Side-chain chemistry at the interface of a minibinder and a gene transfer agent protein

A protein surface that mixes hydrocarbon side chains with charges and exposed backbone poses a difficult chemical problem, because a binder must cover the nonpolar parts while compensating any polar group that it takes away from water. The site considered here, on a gene transfer agent protein from Alphaproteobacteria, presented such a mixture across its strands and adjoining loops.

The target sequence was: MSVSRELQTAILNALVADAGVGALVGDRIYDGMPSNGQYPCITVGPTDSFNEDLACVDARTETVQLDVWSRDQGRMGPCKDICDAVKDALHLADITLTQHALIRIRTGGIRVFRDADGITAHGVVTVEADLEEING

The starting design, a minibinder of 94 residues, was: GAKEAAEKVREVYEEYKKYLSEESKRLVEEFLKLAVDFGAVRHLIVMYLFLKELEYAYKYGSEEEFLARLKESQKEIKSAYKNLLKFVEQKKNQ

Computed backbone of the complex, before any changes:
Amino acid sequence: MSVSRELQTAILNALVADAGVGALVGDRIYDGMPSNGQYPCITVGPTDSFNEDLACVDARTETVQLDVWSRDQGRMGPCKDICDAVKDALHLADITLTQHALIRIRTGGIRVFRDADGITAHGVVTVEADLEEING
Amino acid sequence: GAKEAAEKVREVYEEYKKYLSEESKRLVEEFLKLAVDFGAVRHLIVMYLFLKELEYAYKYGSEEEFLARLKESQKEIKSAYKNLLKFVEQKKNQ
């Protein structure tokens, strides 16, 4: 299993298991928006992977974008609450991987804005992880 | 290698350990021993970077910025220790 896939799965599992996130979105945590998707929800966005050249260390950094969606007549407050819950679930979280070793996981930035339709609030939570392969 | 990386971590840690909680100090000390034993170079580099962020806030930040960074750094130390333990367990199962 690739680094990106294992991390993505672990992040989704952590969000699904978190009581704070569940209280706000229920089980509406999707790998891509389904055609009958309901609000509020969390969807997995783009994933970036790059090598970090830190003082002769070959480290892998994975960045996962999570998208948070809510509809309350354009109000952004509910979306902000969900983003905060996502941060609480993932920042420095105790996540166990099997194919790779997690060195560090942090939430980066949170952005919340109103979509062009004027009724949907969209949040972006960036998750950053440093990982290595167990077998070197 | 891991020994050289641990020396860099130790250098920064000794300078700022007086600001850390007793728990954080114990975790860094155990982290250093364990990381060297298992050759966890990447874990040592990440710990070094966490401590350098604290150093940066000390040198260039306000008192409030330093205290906020210190609180976060102690959370980072605990998280890094837990991740090192998982790495060690995975190595033992190879």
């Amino acid at each position: 299993m690739s680094v990106s896939r294992e991390l993505q799965t672990a992040i989704l599992n952590a969000l699904v298991a978190d009581a704070g996130v569940g209280a706000l979105v229920g089980d509406r945590i999707y790998d891509g928006m389904p055609s009958n998707g309901q609000y509020p929800c969390i969807t997995v966005g783009p994933t970036d992977s790059f090598n970090e050249d830190l003082a002769c260390v070959d480290a892998r950094t994975e960045t996962v974008q999570l998208d948070v969606w809510s509809r309350d007549q354009g109000r952004m407050g509910p979306c902000k609450d969900i983003c905060d819950a996502v941060k609480d679930a993932l920042h420095l979280a105790d996540i166990t991987l099997t194919q790779h070793a997690l060195i560090r996981i942090r939430t980066g930035g949170i952005r919340v804005f109103r979509d062009a339709d004027g009724i949907t609030a969209h949040g972006v939570v960036t998750v950053e992880a440093d990982l290595e392969e167990i077998n070197g | 290698g891991a020994k050289e990386a641990a020396e860099k971590v130790r250098e920064v840690y000794e300078e700022y350990k007086k600001y850390l909680s007793e728990e954080s100090k114990r975790l860094v000390e155990e982290f250093l021993k364990l990381a060297v034993d298992f050759g966890a170079v990447r874990h040592l580099i990440v710990m070094y970077l966490f401590l350098k962020e604290l150093e940066y806030a000390y040198k260039y930040g306000s008192e409030e910025e330093f205290l906020a960074r210190l609180k976060e750094s102690q959370k980072e130390i605990k998280s890094a220790y837990k991740n090192l333990l998982k790495f060690v367990e995975q190595k033992k199962n190879q």

All structures and effects on binding were computed rather than measured, and they may be mistaken. The starting design faced the target mainly with its third helix, which included positions 41 to 53, and its fourth, which included positions 72 to 91. Each trial edited the best binder so far, termed the baseline, and was judged against it.

The first trial, Glu53Leu/Glu72Arg, was computed to be unfavorable. In the baseline, Glu53 formed a salt bridge with target Arg106, and Glu72 hydrogen-bonded to target His91. The variant could not be placed reliably on the target. Removing two acids and adding a positive charge may have suited this partly basic region poorly, but the edits were not separated.

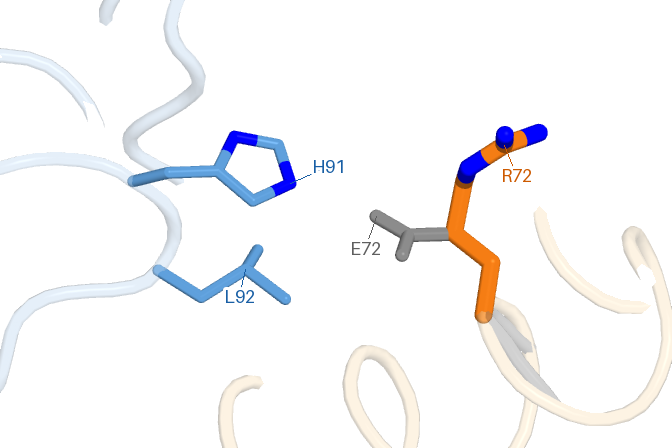
Glu72Arg near target His91 and Leu92, with the variant laid onto the earlier design's pose, the old side chain in gray, the new one in orange and target residues in blue. In every panel, a dashed line is a polar contact in that particular model; the text goes by what most predictions agree on, which may be fewer bonds.

Leu49Arg, in the second trial, was computed to be favorable and entered the baseline. Leucine had rested against target Leu54, whereas arginine found no consistent partner. Elsewhere, binder Val46 gained contact with target Asp130, and target Arg104 acquired a salt bridge to binder Glu76 while losing its packing with binder Phe50. The benefit may therefore have been indirect, since the arginine's own contacts did not explain it.

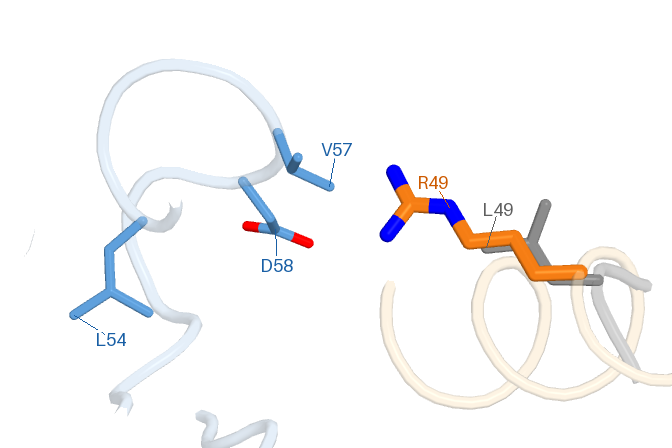
Leu49Arg beside target Leu54, Val57 and Asp58.

In the third trial, His43Met was computed to be strongly unfavorable. The histidine had lain against target Ile103, and with methionine no dependable binding arrangement emerged. Hydrophobic character alone was apparently insufficient here, which suggested a need for the shape or polar nitrogens of the ring.

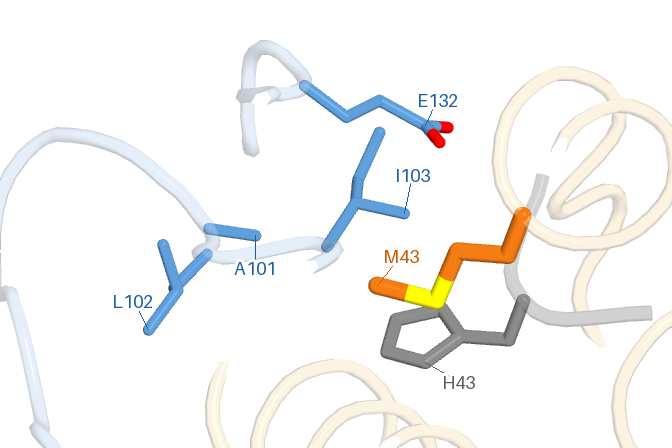
His43Met with target Ala101, Leu102, Ile103 and Glu132.

The fourth trial introduced Phe50Tyr, which was computed to be highly unfavorable. Phe50 only grazed target Arg104, yet adding a hydroxyl left the binder's placement uncertain. Burial of an unpartnered polar group was one possible cause, although so light a contact did not account for the size of the effect.

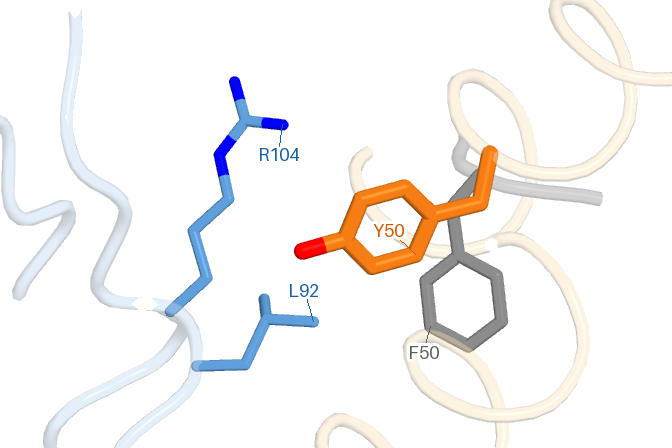
Phe50Tyr near target Leu92 and Arg104.

Glu76Ile, the fifth trial, was computed to be unfavorable by a wide margin. The glutamate had both packed against target Leu92 and paired with target Arg104. Isoleucine could offer hydrocarbon surface but no opposing charge, which may explain why the variant yielded no trustworthy model of the complex.

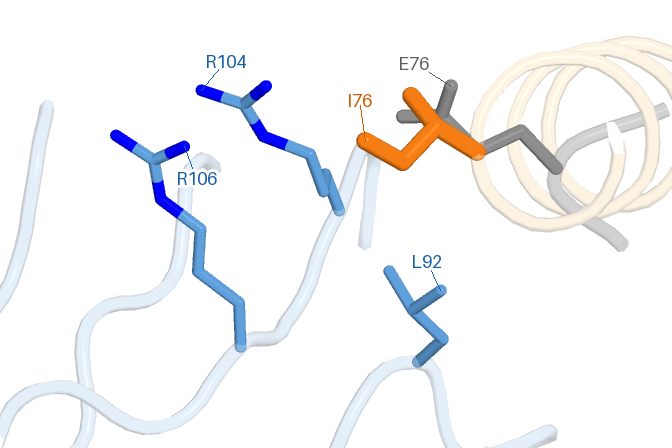
Glu76Ile with target Leu92, Arg104 and Arg106.

The sixth trial, Arg42Gly/Gln90Leu, was computed to be strongly favorable, and both edits were carried forward. Arg42 had pressed against target Ile103 and Glu132. With glycine there, binder residues 41, 42 and 43 all made backbone hydrogen bonds to target Glu132, and His43 also packed against it. Removing the long side chain plausibly let this part of the helix approach the acid more closely. Meanwhile, Leu90 gave up the glutamine's hydrogen bond to the backbone of target Leu97, kept contact with target Ile134 and reached Ala101 as well. This trial alone could not divide the credit.

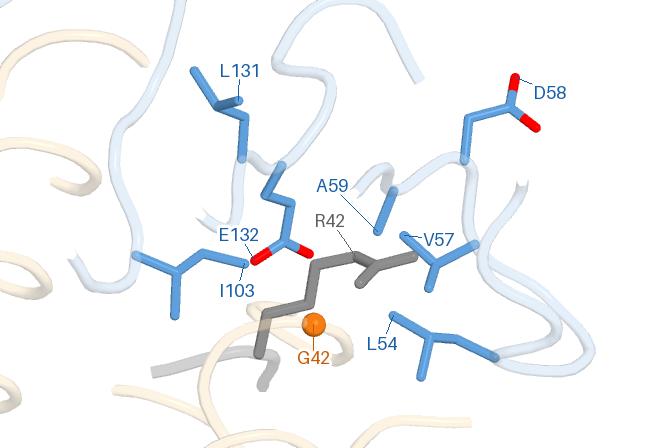
Arg42Gly among target residues including Val57, Asp58, Ile103 and Glu132.

For the seventh trial, Lys91Ile/Gln94Asn, the computed effect was unfavorable. Lys91 had brushed target Ile134, while the binder's terminal Gln94 hydrogen-bonded to that residue's backbone and to target Asn135. Neither replacement held a lasting contact, perhaps because asparagine was too short and the isoleucine side chain could not form hydrogen bonds. The backbone bond from binder Val41 to target Glu132 also disappeared.

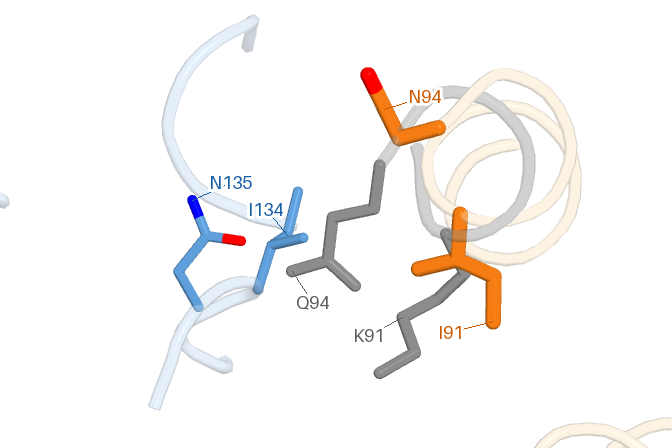
Lys91Ile/Gln94Asn beside target Ile134 and Asn135.

In the eighth trial, Leu90Pro was computed to be very unfavorable. The leucine's packing against target Ala101 and Ile134 vanished, and the distant binder residues Val41 and His43 lost their backbone bonds to target Glu132. Binder Arg69 also came near the like charge of target Arg106. Proline lacks the amide hydrogen that a regular helix uses, so it may have distorted the fourth helix and shifted the whole interface.

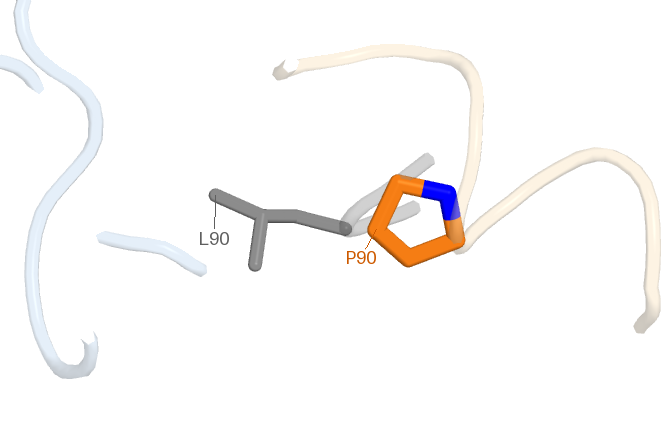
Leu90Pro, with the old binder laid onto the new pose and no target residue close enough to be drawn.

Lys91Glu was computed to be neutral in the ninth trial, and lysine was retained. Where lysine had only skimmed target Ile134, glutamate packed against it and bonded to the backbone of target Asn135, while binder Gln94 lost its own bond to Asn135. These changes may have offset one another.

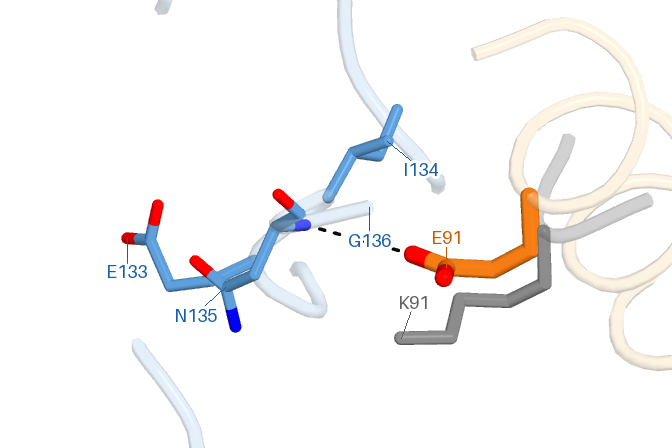
Lys91Glu with target Glu133, Ile134, Asn135 and Gly136.

The tenth trial made the edit Ala80Val, which was computed to be favorable and was adopted. Alanine had no persistent contact, whereas valine reached target Ile103, a nonpolar strand residue also contacted by binder His43, Val46 and Asn83. The added methyl groups probably filled spare room there. The gain came despite the loss of some contacts with target Glu132 and Ile134, and binder Glu76 acquired a salt bridge to target Arg106.

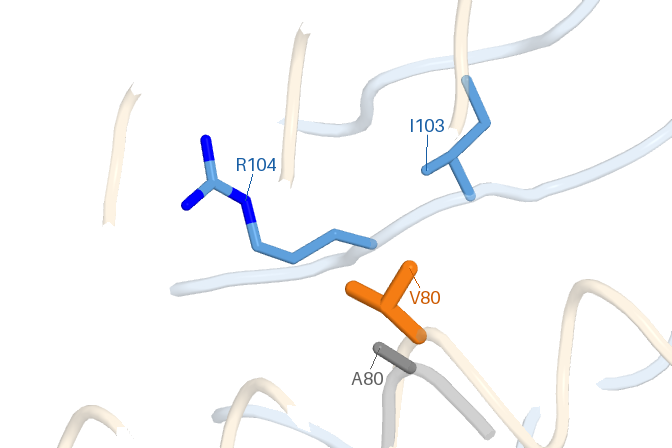
Ala80Val next to target Ile103 and Arg104.

Leu90Gln, in the eleventh trial, was computed to make little difference, so leucine stayed. Glutamine exchanged contact with target Ala101 for packing against target Ile134 and a hydrogen bond to the Leu97 backbone. Because this reversal cost essentially nothing, Arg42Gly was the likely source of the gain in the sixth trial, although the baseline now also contained Val80.

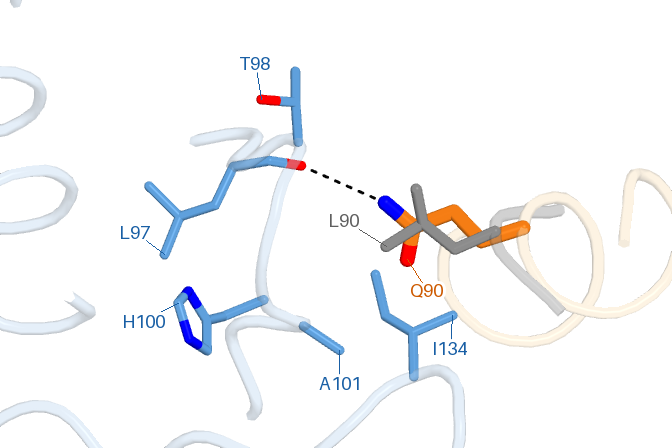
Leu90Gln among target Leu97, Thr98, His100, Ala101 and Ile134.

The twelfth trial, Lys91Arg, was computed to be neutral and was not kept. In this baseline, lysine hydrogen-bonded to the backbone of target Ile134, and arginine reached that of Glu133 as well. Binder Val80 lost its contact with target Ile103, however, and an extra hydrogen bond may be worth little where water competes for it.

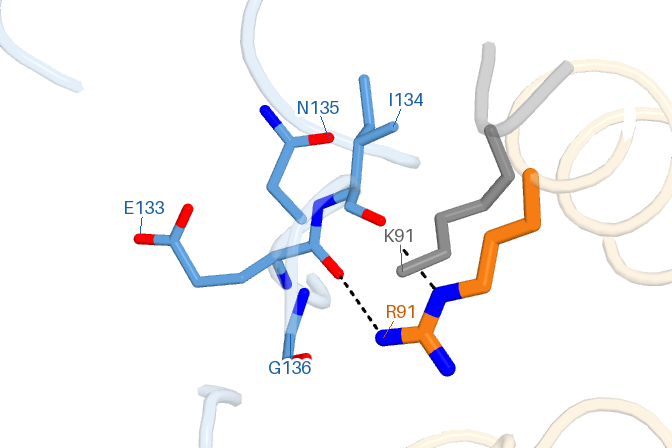
Lys91Arg alongside target Glu133, Ile134, Asn135 and Gly136.

With Val41Pro, the thirteenth trial, the computed outcome was essentially unchanged, and the baseline stood. Valine's packing against target Val57 gave way to glancing contacts with target Asp58 and Glu132. Proline is often tolerated near the beginning of a helix, which could explain the contrast with position 90.

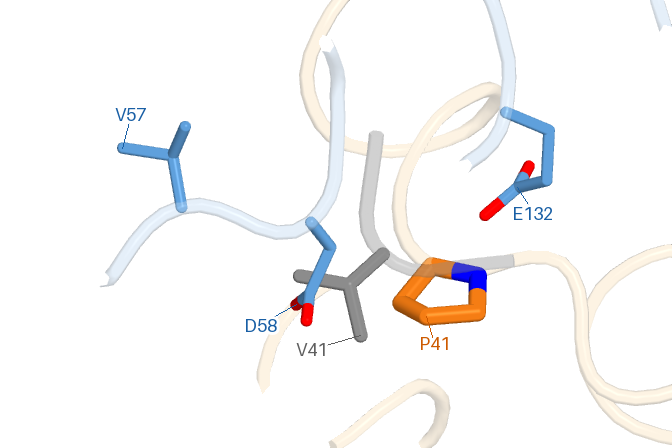
Val41Pro near target Val57, Asp58 and Glu132.

In the fourteenth trial, Glu72Tyr/Lys91Met was computed to be unfavorable. Tyrosine made only marginal contact with target His91 in place of the glutamate's hydrogen bond, and methionine lost the lysine's bond to the backbone of target Ile134 without finding another partner. Either polar loss could have been responsible.

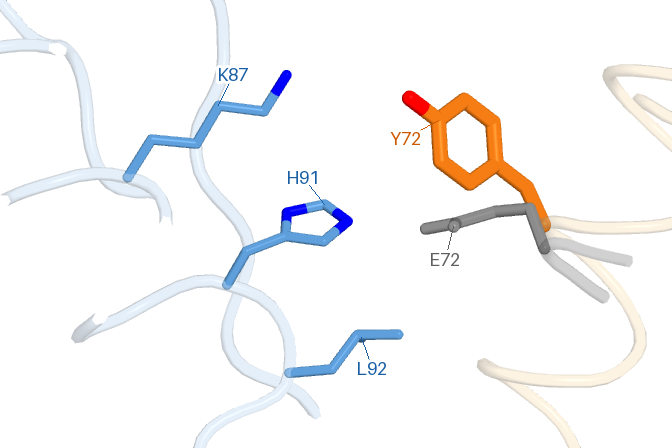
Glu72Tyr with target Lys87, His91 and Leu92.

Gly42Val/Phe87Met, the fifteenth trial, was computed to be strongly unfavorable. Valine touched target Val57, Ala59, Ile103 and Glu132, but the glycine's backbone bond to Glu132 was gone, as were the bonds and packing between binder His43 and that acid. Met87 kept the phenylalanine's contact with target Ala101 but not with Glu132. The added packing apparently failed to compensate for disturbing the groups around this glutamate, though neither edit was tested alone.

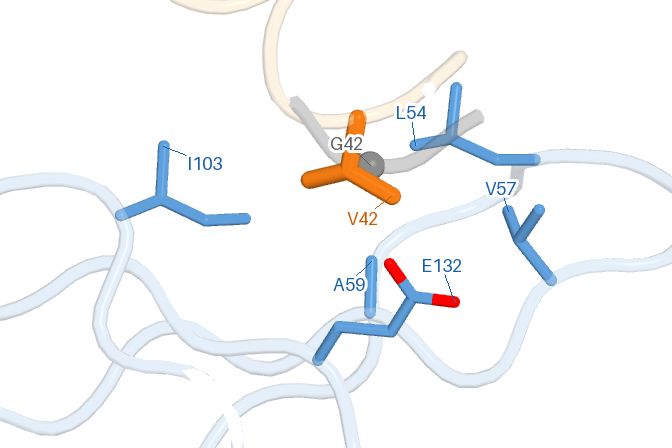
Gly42Val among target Leu54, Val57, Ala59, Ile103 and Glu132.

The sixteenth trial introduced Asn83Glu and was computed to be unfavorable. Both side chains lay against target Leu102 and Ile103, but glutamate lost the asparagine's hydrogen bond to the Ile103 backbone and brought a negative charge close to target Asp94. Binder Lys86 also lost its bond to target Thr96. A neutral amide, able to donate a hydrogen bond, seemed the better match.

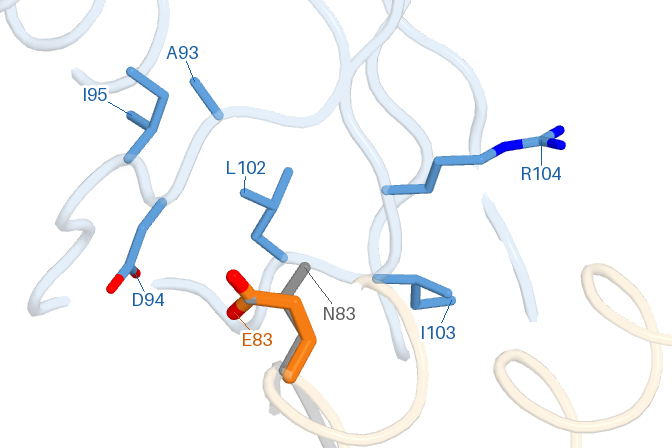
Asn83Glu with target residues including Asp94, Leu102 and Ile103.

Arg49Met was computed to be neutral in the seventeenth trial, leaving arginine in place. Arg49 by now formed a salt bridge with target Glu52, whereas methionine had no regular partner, and the bridges from binder Glu53 and Glu76 to target Arg106 also lapsed. These ion pairs thus appeared dispensable, and positive charge alone was unlikely to explain the earlier advantage over leucine.

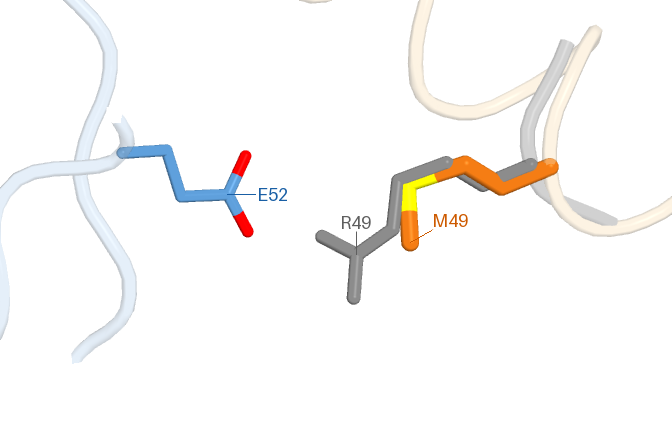
Arg49Met beside target Glu52.

The best design overall was the baseline established in the tenth trial. It carried Arg42Gly/Leu49Arg/Ala80Val/Gln90Leu, was computed to be far more favorable than the start and had a confidently predicted interface.

Its sequence was: GAKEAAEKVREVYEEYKKYLSEESKRLVEEFLKLAVDFGAVGHLIVMYRFLKELEYAYKYGSEEEFLARLKESQKEIKSVYKNLLKFVELKKNQ

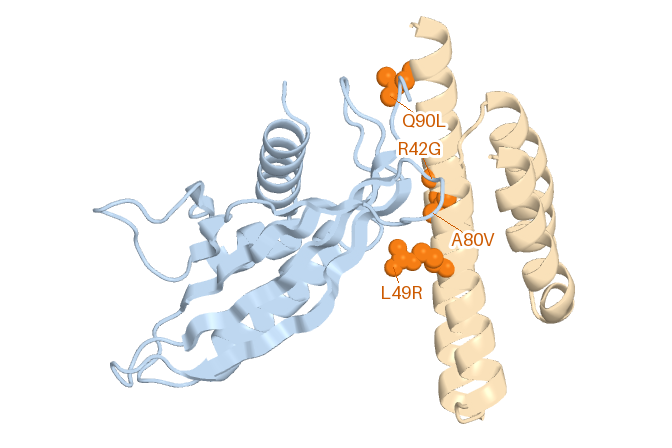
The whole final complex, with the target in pale blue, the binder in pale orange and side chains that differ from the start as orange spheres.

Taken together, the predictions favored a binder fitted closely around target Glu132 and Ile103. Glycine at binder position 42 appeared to give the backbone access to the acid, with histidine at 43 and phenylalanine at 87 packed alongside. Valines at 46 and 80 covered Ile103, and asparagine at 83 bonded to its backbone. The predictions also favored glutamate at 76, facing target Arg104, and phenylalanine over tyrosine at 50, while support for the acids at 53 and 72 came only from paired edits.

Other binder positions allowed more choice, accepting valine or proline at 41, arginine or methionine at 49, leucine or glutamine at 90, and long side chains of either charge at 91. The predictions argued against methionine at 43, isoleucine at 76, an acid at 83 and proline at 90 and, less directly, against bulk at 42 and the removal of polar contacts at the edges of the site.